User: What chemical problem does this site pose for a binder?

Reply: The target is a ChsH2 C-terminal OB-fold domain-containing protein from a Gammaproteobacteria bacterium. The site combines strands bearing aliphatic and aromatic side chains with proline-rich loops. A binder has to cover this uneven, largely nonpolar surface while satisfying the polar groups it buries.

User: These are the sequences, with a nanobody as the binder.

Target: MYDKPLPVIDSDSRPYWDACKEGKLLIQYSKIADKYFFYPRPFVPGTGERDVEWVEASGEGTIYSYTVAERAGPAFQGDTPFIVAVIELKEGPRMLSNIRTDKPYDVKIGDKVKVYFDRVSDEVTLPKFDLV

Starting nanobody: EVQLAESGGGLVEPGGSLRLSCAASGRISEIFYMGWGRQAPGKQRELVATIYDTGYIYYVDSVKGRFTISRDNAKNTVYLQMNSLKPEDTAVYYCNAAALLESDKLQLSWGQGTQVTVSS

This is the structural model for those sequences.
Amino acid sequence: MYDKPLPVIDSDSRPYWDACKEGKLLIQYSKIADKYFFYPRPFVPGTGERDVEWVEASGEGTIYSYTVAERAGPAFQGDTPFIVAVIELKEGPRMLSNIRTDKPYDVKIGDKVKVYFDRVSDEVTLPKFDLV
Amino acid sequence: EVQLAESGGGLVEPGGSLRLSCAASGRISEIFYMGWGRQAPGKQRELVATIYDTGYIYYVDSVKGRFTISRDNAKNTVYLQMNSLKPEDTAVYYCNAAALLESDKLQLSWGQGTQVTVSS
């Protein structure tokens, strides 16, 4: 039936989400490319073969791009303003997340950040970032 | 800039179904999420459902079990299947997206909206 409103965690993404629940950020690594990739693909683009393994990231990175959301999204009472940012991880991959800060307008591209984990439901823990 | 094109709204009886779609276009490097918000007359806009590039899906509690969000990454398109519609689902539904442009600017976008009306 159509009464399954919970997040869809498939077999490709399950290791990532399970690790977040344990306070670990997983990324993928290809020996052939000698590169780190951010989920969601289990293979190196362009090869057509599976060539990646899950590895734990440092959780350190910098802000690659960001925007300050005054009222982004419906009915965000008490949550605004907040920052939506593209984080460039120390290992190279980029991911979208939020920055936790008391001073959202002082944030700059290049600022250093560190992952923390926000449990948003019984099944889902989200990686988010603090300013270092 | 990202352009969002919504379709699928309309008038439906209580208990009925509608399927919304929204296509993103423009000079996009990457889409991080797409989703739907809605705004009823005299109320603030609320998030309804969001599907992230990680596979995580959010639903507001009032639609859980009745609405299903899905995506077609090849077409940069998100869908909202709305079943068991109720009068309180009446609202303008807006597509939203977070995209990194080829210029490296992060853009949060909302569409123009499509009206959904549930009445007998």
């Amino acid at each position: 039936m159509y009464d399954k409103p919970l997040p869809v965690i498939d077999s490709d993404s399950r290791p990532y989400w399970d690790a977040c629940k344990e306070g670990k950020l997983l990324i993928q690594y290809s020996k052939i490319a000698d590169k780190y990739f951010f989920y969601p693909r289990p293979f190196v683009p362009g090869t057509g073969e599976r060539d990646v393994e899950w590895v734990e990231a440092s959780g350190e990175g910098t802000i690659y791009s960001y925007t300050v959301a005054e009222r982004a999204g419906p009915a965000f009472q008490g949550d605004t303003p907040f920052i939506v940012a593209v984080i460039e991880l120390k290992e190279g991959p980029r991911m979208l997340s939020n920055i936790r800060t008391d001073k959202p307008y002082d944030v700059k591209i290049g600022d250093k950040v560190k992952v923390y984990f926000d449990r948003v439901s019984d099944e889902v823990t989200l990686p988010k970032f603090d300013l270092v | 800039e990202v352009q969002l094109a919504e379709s699928g709204g309309g008038l439906v009886e209580p208990g009925g179904s509608l399927r919304l779609s929204c296509a993103a276009s423009g000079r996009i490097s990457e889409i991080f999420y797409m989703g739907w918000g809605r705004q009823a007359p005299g109320k603030q806009r609320e998030l309804v459902a969001t599907i992230y590039d990680t596979g995580y899906i959010y639903y507001v509690d009032s639609v859980k079990g009745r609405f299903t969000i899905s995506r077609d990454n090849a077409k940069n398109t998100v869908y909202l299947q709305m079943n068991s519609l109720k009068p309180e689902d009446t609202a303008v539904y807006y597509c939203n997206a977070a995209a990194l442009l080829e210029s490296d600017k992060l853009q949060l976008s909302w569409g123009q909206g499509t009206q959904v009306t549930v009445s007998s």

How is each candidate judged?

Reply: It is compared with the parent sequence, the best design up to that point. All structures and effects on binding are computed, not measured. Numbering is sequential along each chain and follows no antibody scheme. Mutations are always in the binder, and I label target residues as such.

User: Predict the consequence of I57M for target engagement.

Reply: Probably no change in engagement. I57, in CDR2, only grazes target P7 and V8. Methionine rests against V8, but this exchange of nonpolar side chains brings no clear gain, so the parent sequence stays.

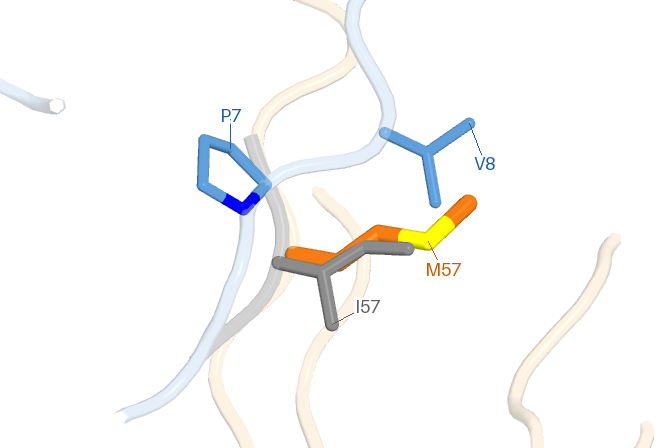
I57M beside target P7 and V8, with the old side chain gray, the new one orange and target residues blue. These views use one predicted model apiece and draw its polar contacts as dashes; the text follows the consensus of the predictions, so the two can differ.

User: Does D104M reduce the binder's affinity for the target?

Reply: Yes, predicted affinity decreases, so D104 stays. This CDR3 aspartate lies against target Y64 and hydrogen-bonds to it, with a backbone hydrogen bond to target S65 as well. Methionine keeps only the S65 bond. The binder shifts and its L100 meets Y64, which apparently does not make up for losing the tyrosine's polar partner.

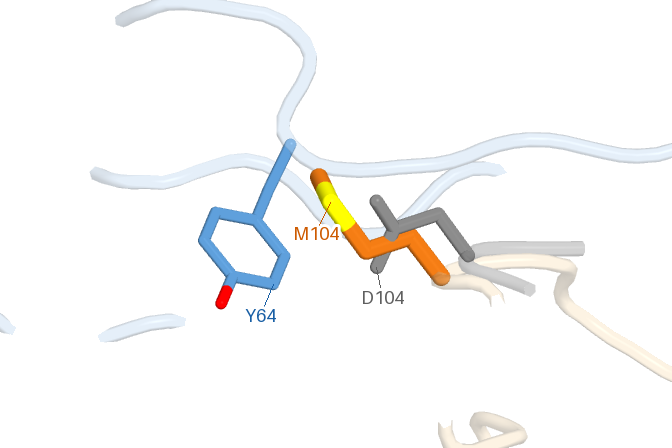
D104M beside target Y64.

User: Does L108G weaken binding?

Reply: Yes, severely in the prediction, and it is discarded. L108 in CDR3 covers target T67 and V84, whereas the glycine candidate has no reliable bound arrangement. Removing the side chain probably uncovers that patch and loosens the loop.

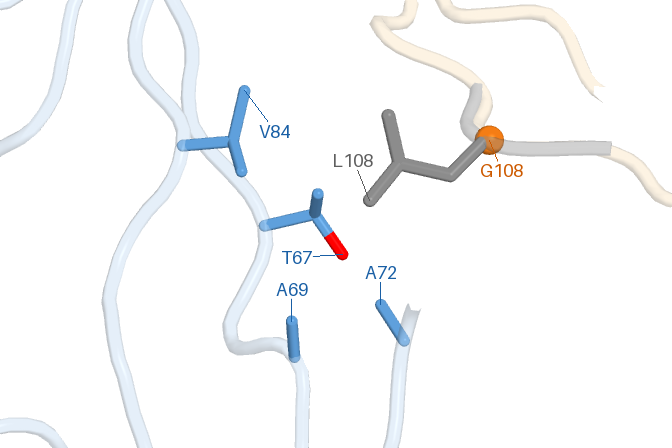
L108G with target T67, A69, A72 and V84.

User: Should Y59V go into the affinity-maturation round?

Reply: It is optional, since predicted binding seems unaffected. Neither tyrosine nor valine at this CDR2 position touches the target consistently, so there may be little to lose or gain. The parent sequence keeps Y59.

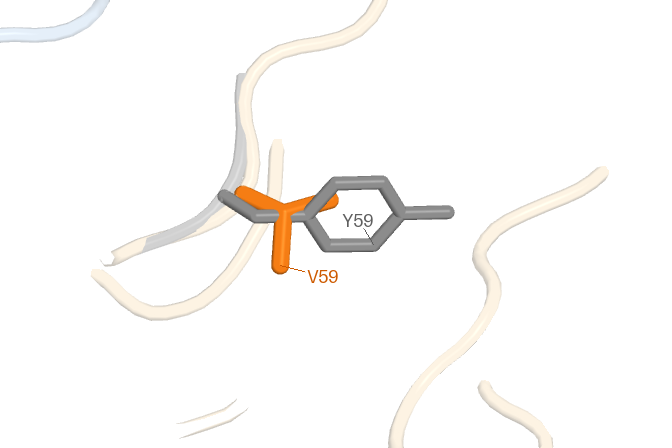
Y59V, with no target residue near enough to draw.

User: Is binding better after D104E, or not?

Reply: Not better; it is predicted to be about the same, and D104 remains. Glutamate is one carbon longer but preserves the packing and hydrogen bond with target Y64 and the backbone bond to target S65. Set beside the methionine result, this suggests that the carboxylate matters more than its exact reach.

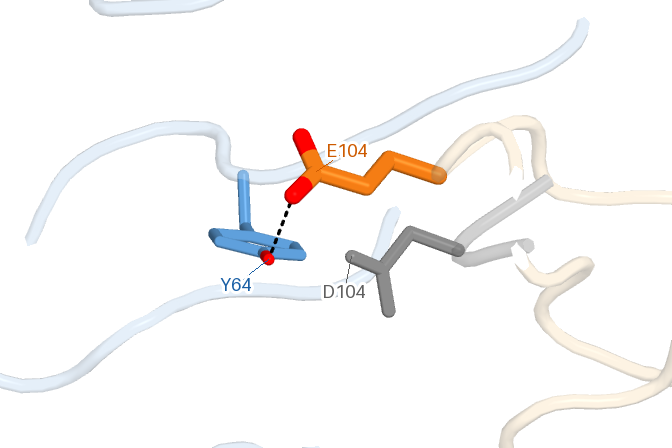
D104E beside target Y64.

User: Would you keep or drop a candidate with D53E, T54A, I57T and L108D?

Reply: Drop it; predicted binding suffers. In CDR2, E53 settles on target Y39, which D53 only brushed. A54 touches target Y39 and P40, where T54 touched W17, F38 and Y39, and T57 forms a backbone-to-backbone hydrogen bond with target V8. In CDR3, D108 loses target V84 and only skims T67 and A69. The binder shifts, bringing its R45 against target A72. A charge replacing leucine on a nonpolar patch is a plausible cost, but the four effects cannot be separated.

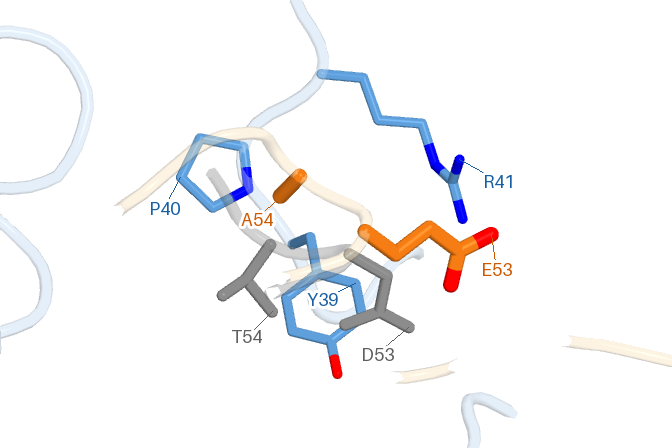
T54A and D53E with target Y39, P40 and R41.

User: Predict the consequence of F32Y, A98P, L100N and K105R together.

Reply: Probably much weaker engagement, so none is kept. In the parent sequence, F32 in CDR1 sits on target V86 and L96. The three CDR3 residues make only glancing contacts: A98 with target L96, L100 with target Y64, S65 and V86, and K105 with target S65. The candidate has no dependable placement. A buried hydroxyl or a proline-constrained backbone could be responsible, but neither is tested alone.

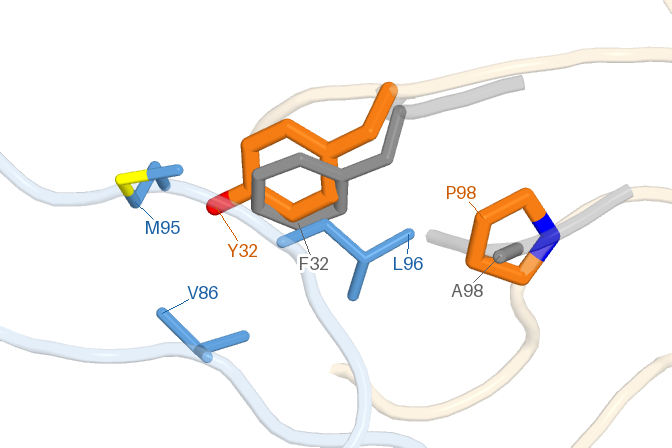
F32Y and A98P with target V86, M95 and L96.

User: Does combining F32Y, Y56F, D104W and L106I reduce affinity?

Reply: Yes, predicted affinity falls sharply, and the parent sequence stands. No convincing complex emerges. Besides altering F32 and removing the carboxylate that faces target Y64, the set takes the hydroxyl from Y56, which lies on target W17, V124 and L126. It also moves the branch point of L106, which nestles among the target's strands. F32Y appears in both this candidate and the previous one, but that does not establish it as the cause.

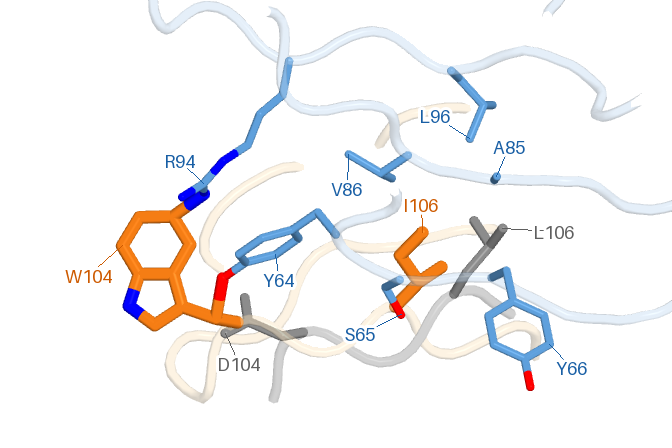
L106I and D104W with target Y64, S65, Y66, A85, V86, R94 and L96.

User: Does F32V alone weaken binding?

Reply: Yes, it is predicted to weaken it greatly, so F32 stays. Phenylalanine spans target V86 and L96, and with valine the binder finds no well-defined position. Valine is also hydrophobic, so the ring's size and shape probably matter.

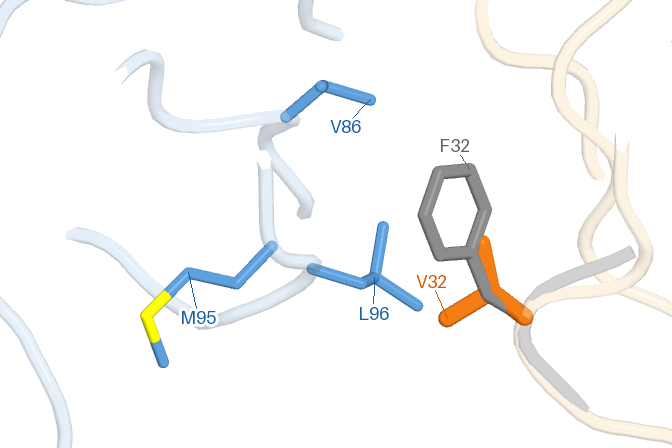
F32V with target V86, M95 and L96.

User: Should L106G go into the affinity-maturation round?

Reply: No; it seems to undermine predicted binding badly. L106 contacts target Y66, T67, V84, A85, V86 and L96 and makes a backbone hydrogen bond to target S65. Glycine could in principle keep that bond, yet the model gives no trustworthy complex. The leucine side chain likely anchors CDR3 on the strands.

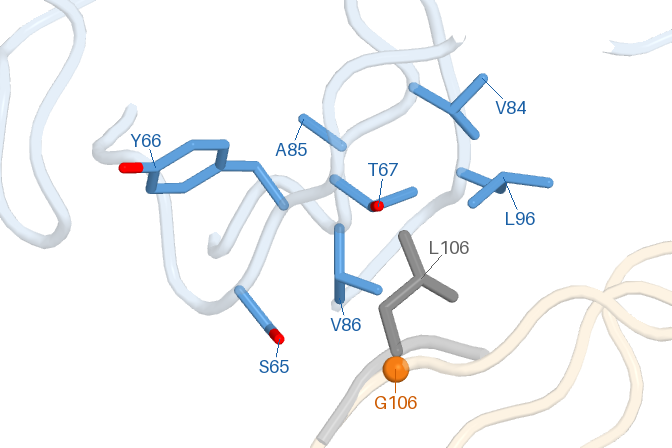
L106G with target S65, Y66, T67, V84, A85, V86 and L96.

User: Is binding better after I57F, or not?

Reply: Better, yes, by prediction, and this candidate becomes the parent sequence. Where isoleucine grazed the target, F57 lies against target V8 and pairs with it through a backbone-to-backbone hydrogen bond. The binder shifts, adding contacts from Y58 to target P7 and from L100 to target Y64. The gain may come from this overall reseating, since M57 also touched V8 without benefit, and T57 made the same bond in a poorer candidate.

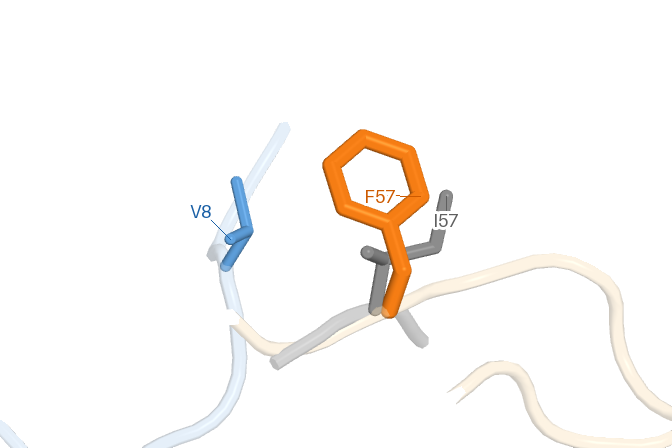
I57F beside target V8.

User: Would you keep the Y56R candidate or drop it?

Reply: Drop it; predicted binding suffers heavily. In the new parent sequence, Y56 sits among target P7, W17, Y39 and P40. With arginine, no bound arrangement is credible. A long, charged side chain is probably hard to accommodate among these rings.

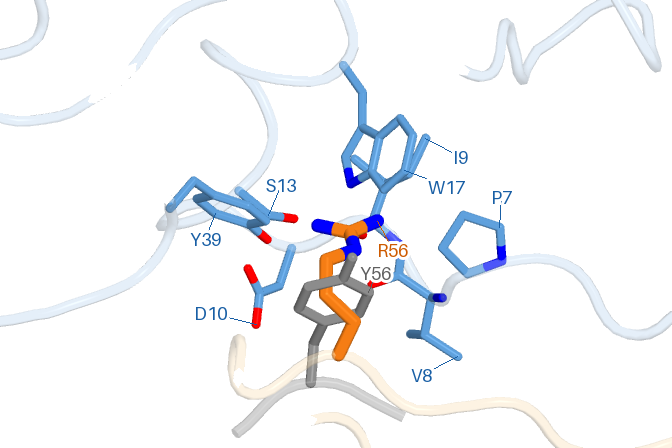
Y56R with target P7, V8, I9, D10, S13, W17 and Y39.

User: Predict the consequence of K105T for target engagement.

Reply: Probably far weaker engagement, so K105 is retained. Lysine has only a marginal contact with target S65, yet the threonine candidate cannot be placed with confidence. The contacts do not explain this. Possibly a beta-branched residue disturbs the backbone between the binder's D104 and L106.

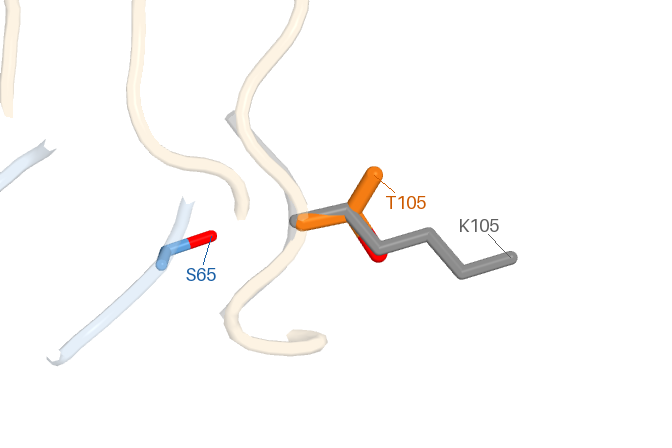
K105T beside target S65.

User: Does T54D reduce affinity?

Reply: Yes, predicted affinity drops steeply, and T54 stays. Threonine rests on target Y39 and P40. Aspartate keeps Y39 and adds a backbone hydrogen bond to it, but loses P40, while the binder's Y58 comes away from target L6 and P7. The new bond seems poor compensation for lost packing and a charge beside nonpolar rings.

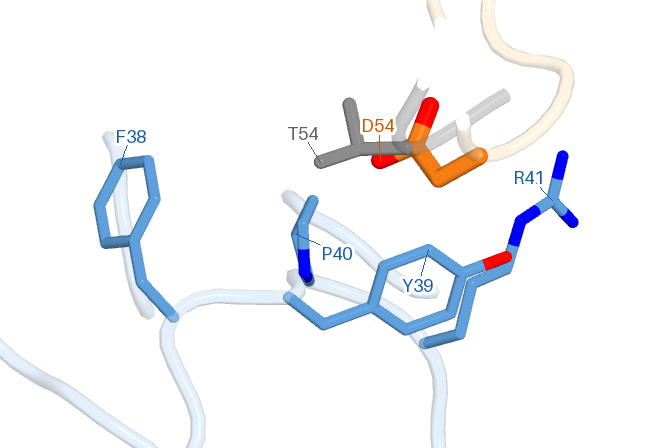
T54D with target F38, Y39, P40 and R41.

User: Does Y58M weaken binding?

Reply: No, it is predicted to strengthen it, and M58 joins F57 in the parent sequence. Both tyrosine and methionine at this CDR2 position lie along target P5, L6 and P7, so the contacts alone do not account for the gain. A flexible side chain may follow that proline-rich stretch more closely than a rigid ring.

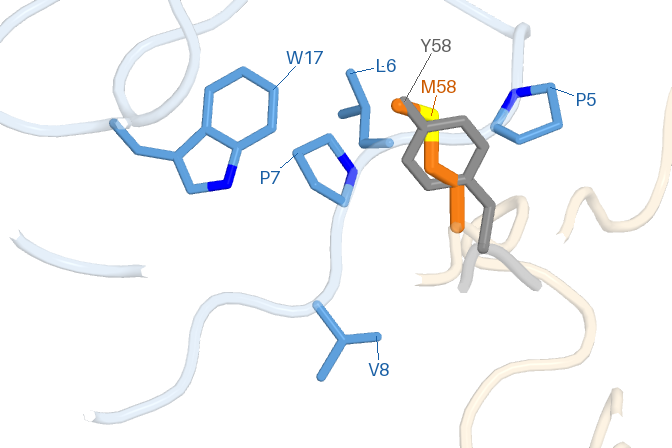
Y58M with target P5, L6, P7, V8 and W17.

User: Should Y56V, F57D, A99V and L108Y go into the affinity-maturation round together?

Reply: Yes; the set seems to boost predicted binding, and all four are carried forward. V56 touches target P40, where Y56 most recently touched target W17 and Y39. D57 keeps both the packing and the backbone bond with target V8, so these need no aromatic ring. Position 99 has no consistent contact before or after. Y108 gives up target T67, keeps V84 and reaches A69 and F82.

Elsewhere, the binder's F32 gains target R94, its R45 takes over target P74 as Q44 moves to target Q77, and its L106 loses target L96. Wider coverage by Y108 could help, but no single mutation can be credited.

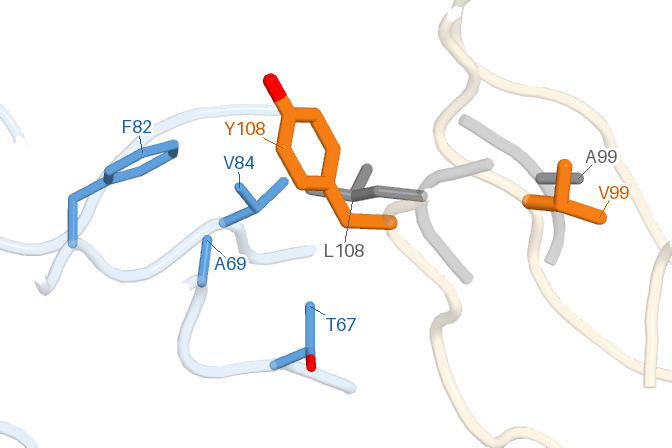
L108Y and A99V with target T67, A69, F82 and V84.

User: Which design is best overall?

Reply: That last candidate, which carries Y56V, I57D, Y58M, A99V and L108Y relative to the start. It is predicted to bind far better, with a confidently modelled interface.

Final nanobody: EVQLAESGGGLVEPGGSLRLSCAASGRISEIFYMGWGRQAPGKQRELVATIYDTGVDMYVDSVKGRFTISRDNAKNTVYLQMNSLKPEDTAVYYCNAAVLLESDKLQYSWGQGTQVTVSS

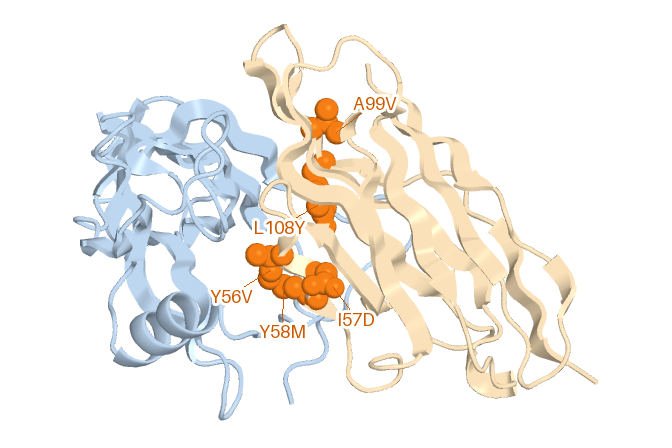
The whole final complex, with the target pale blue, the binder pale orange and side chains that differ from the start as orange spheres.

User: What does this target want from a binder?

Reply: On the target's strands, the predictions favor substantial hydrophobic side chains: phenylalanine at binder position 32 over target V86 and L96, leucine at 106 across target Y66, T67 and V84 to V86, and leucine or tyrosine at 108 over target V84. They also favor a carboxylate at 104 for target Y64, with lysine retained at 105.

Along the target's N-terminal loop, they favor methionine at binder position 58 and backbone pairing, which in the final design links D57 to target V8 and Y59 to target L6. Near target Y39 and P40, they favor uncharged residues, threonine at 54 and valine or tyrosine at 56.

The mutations they disfavor most are shrinking 32, stripping the side chain from 106 or 108, and introducing aspartate at 54, arginine at 56 or threonine at 105. Charge appears to depend on location, since aspartate is accommodated at 57 in the final design, where its hydrogen bond to the target runs through the backbone.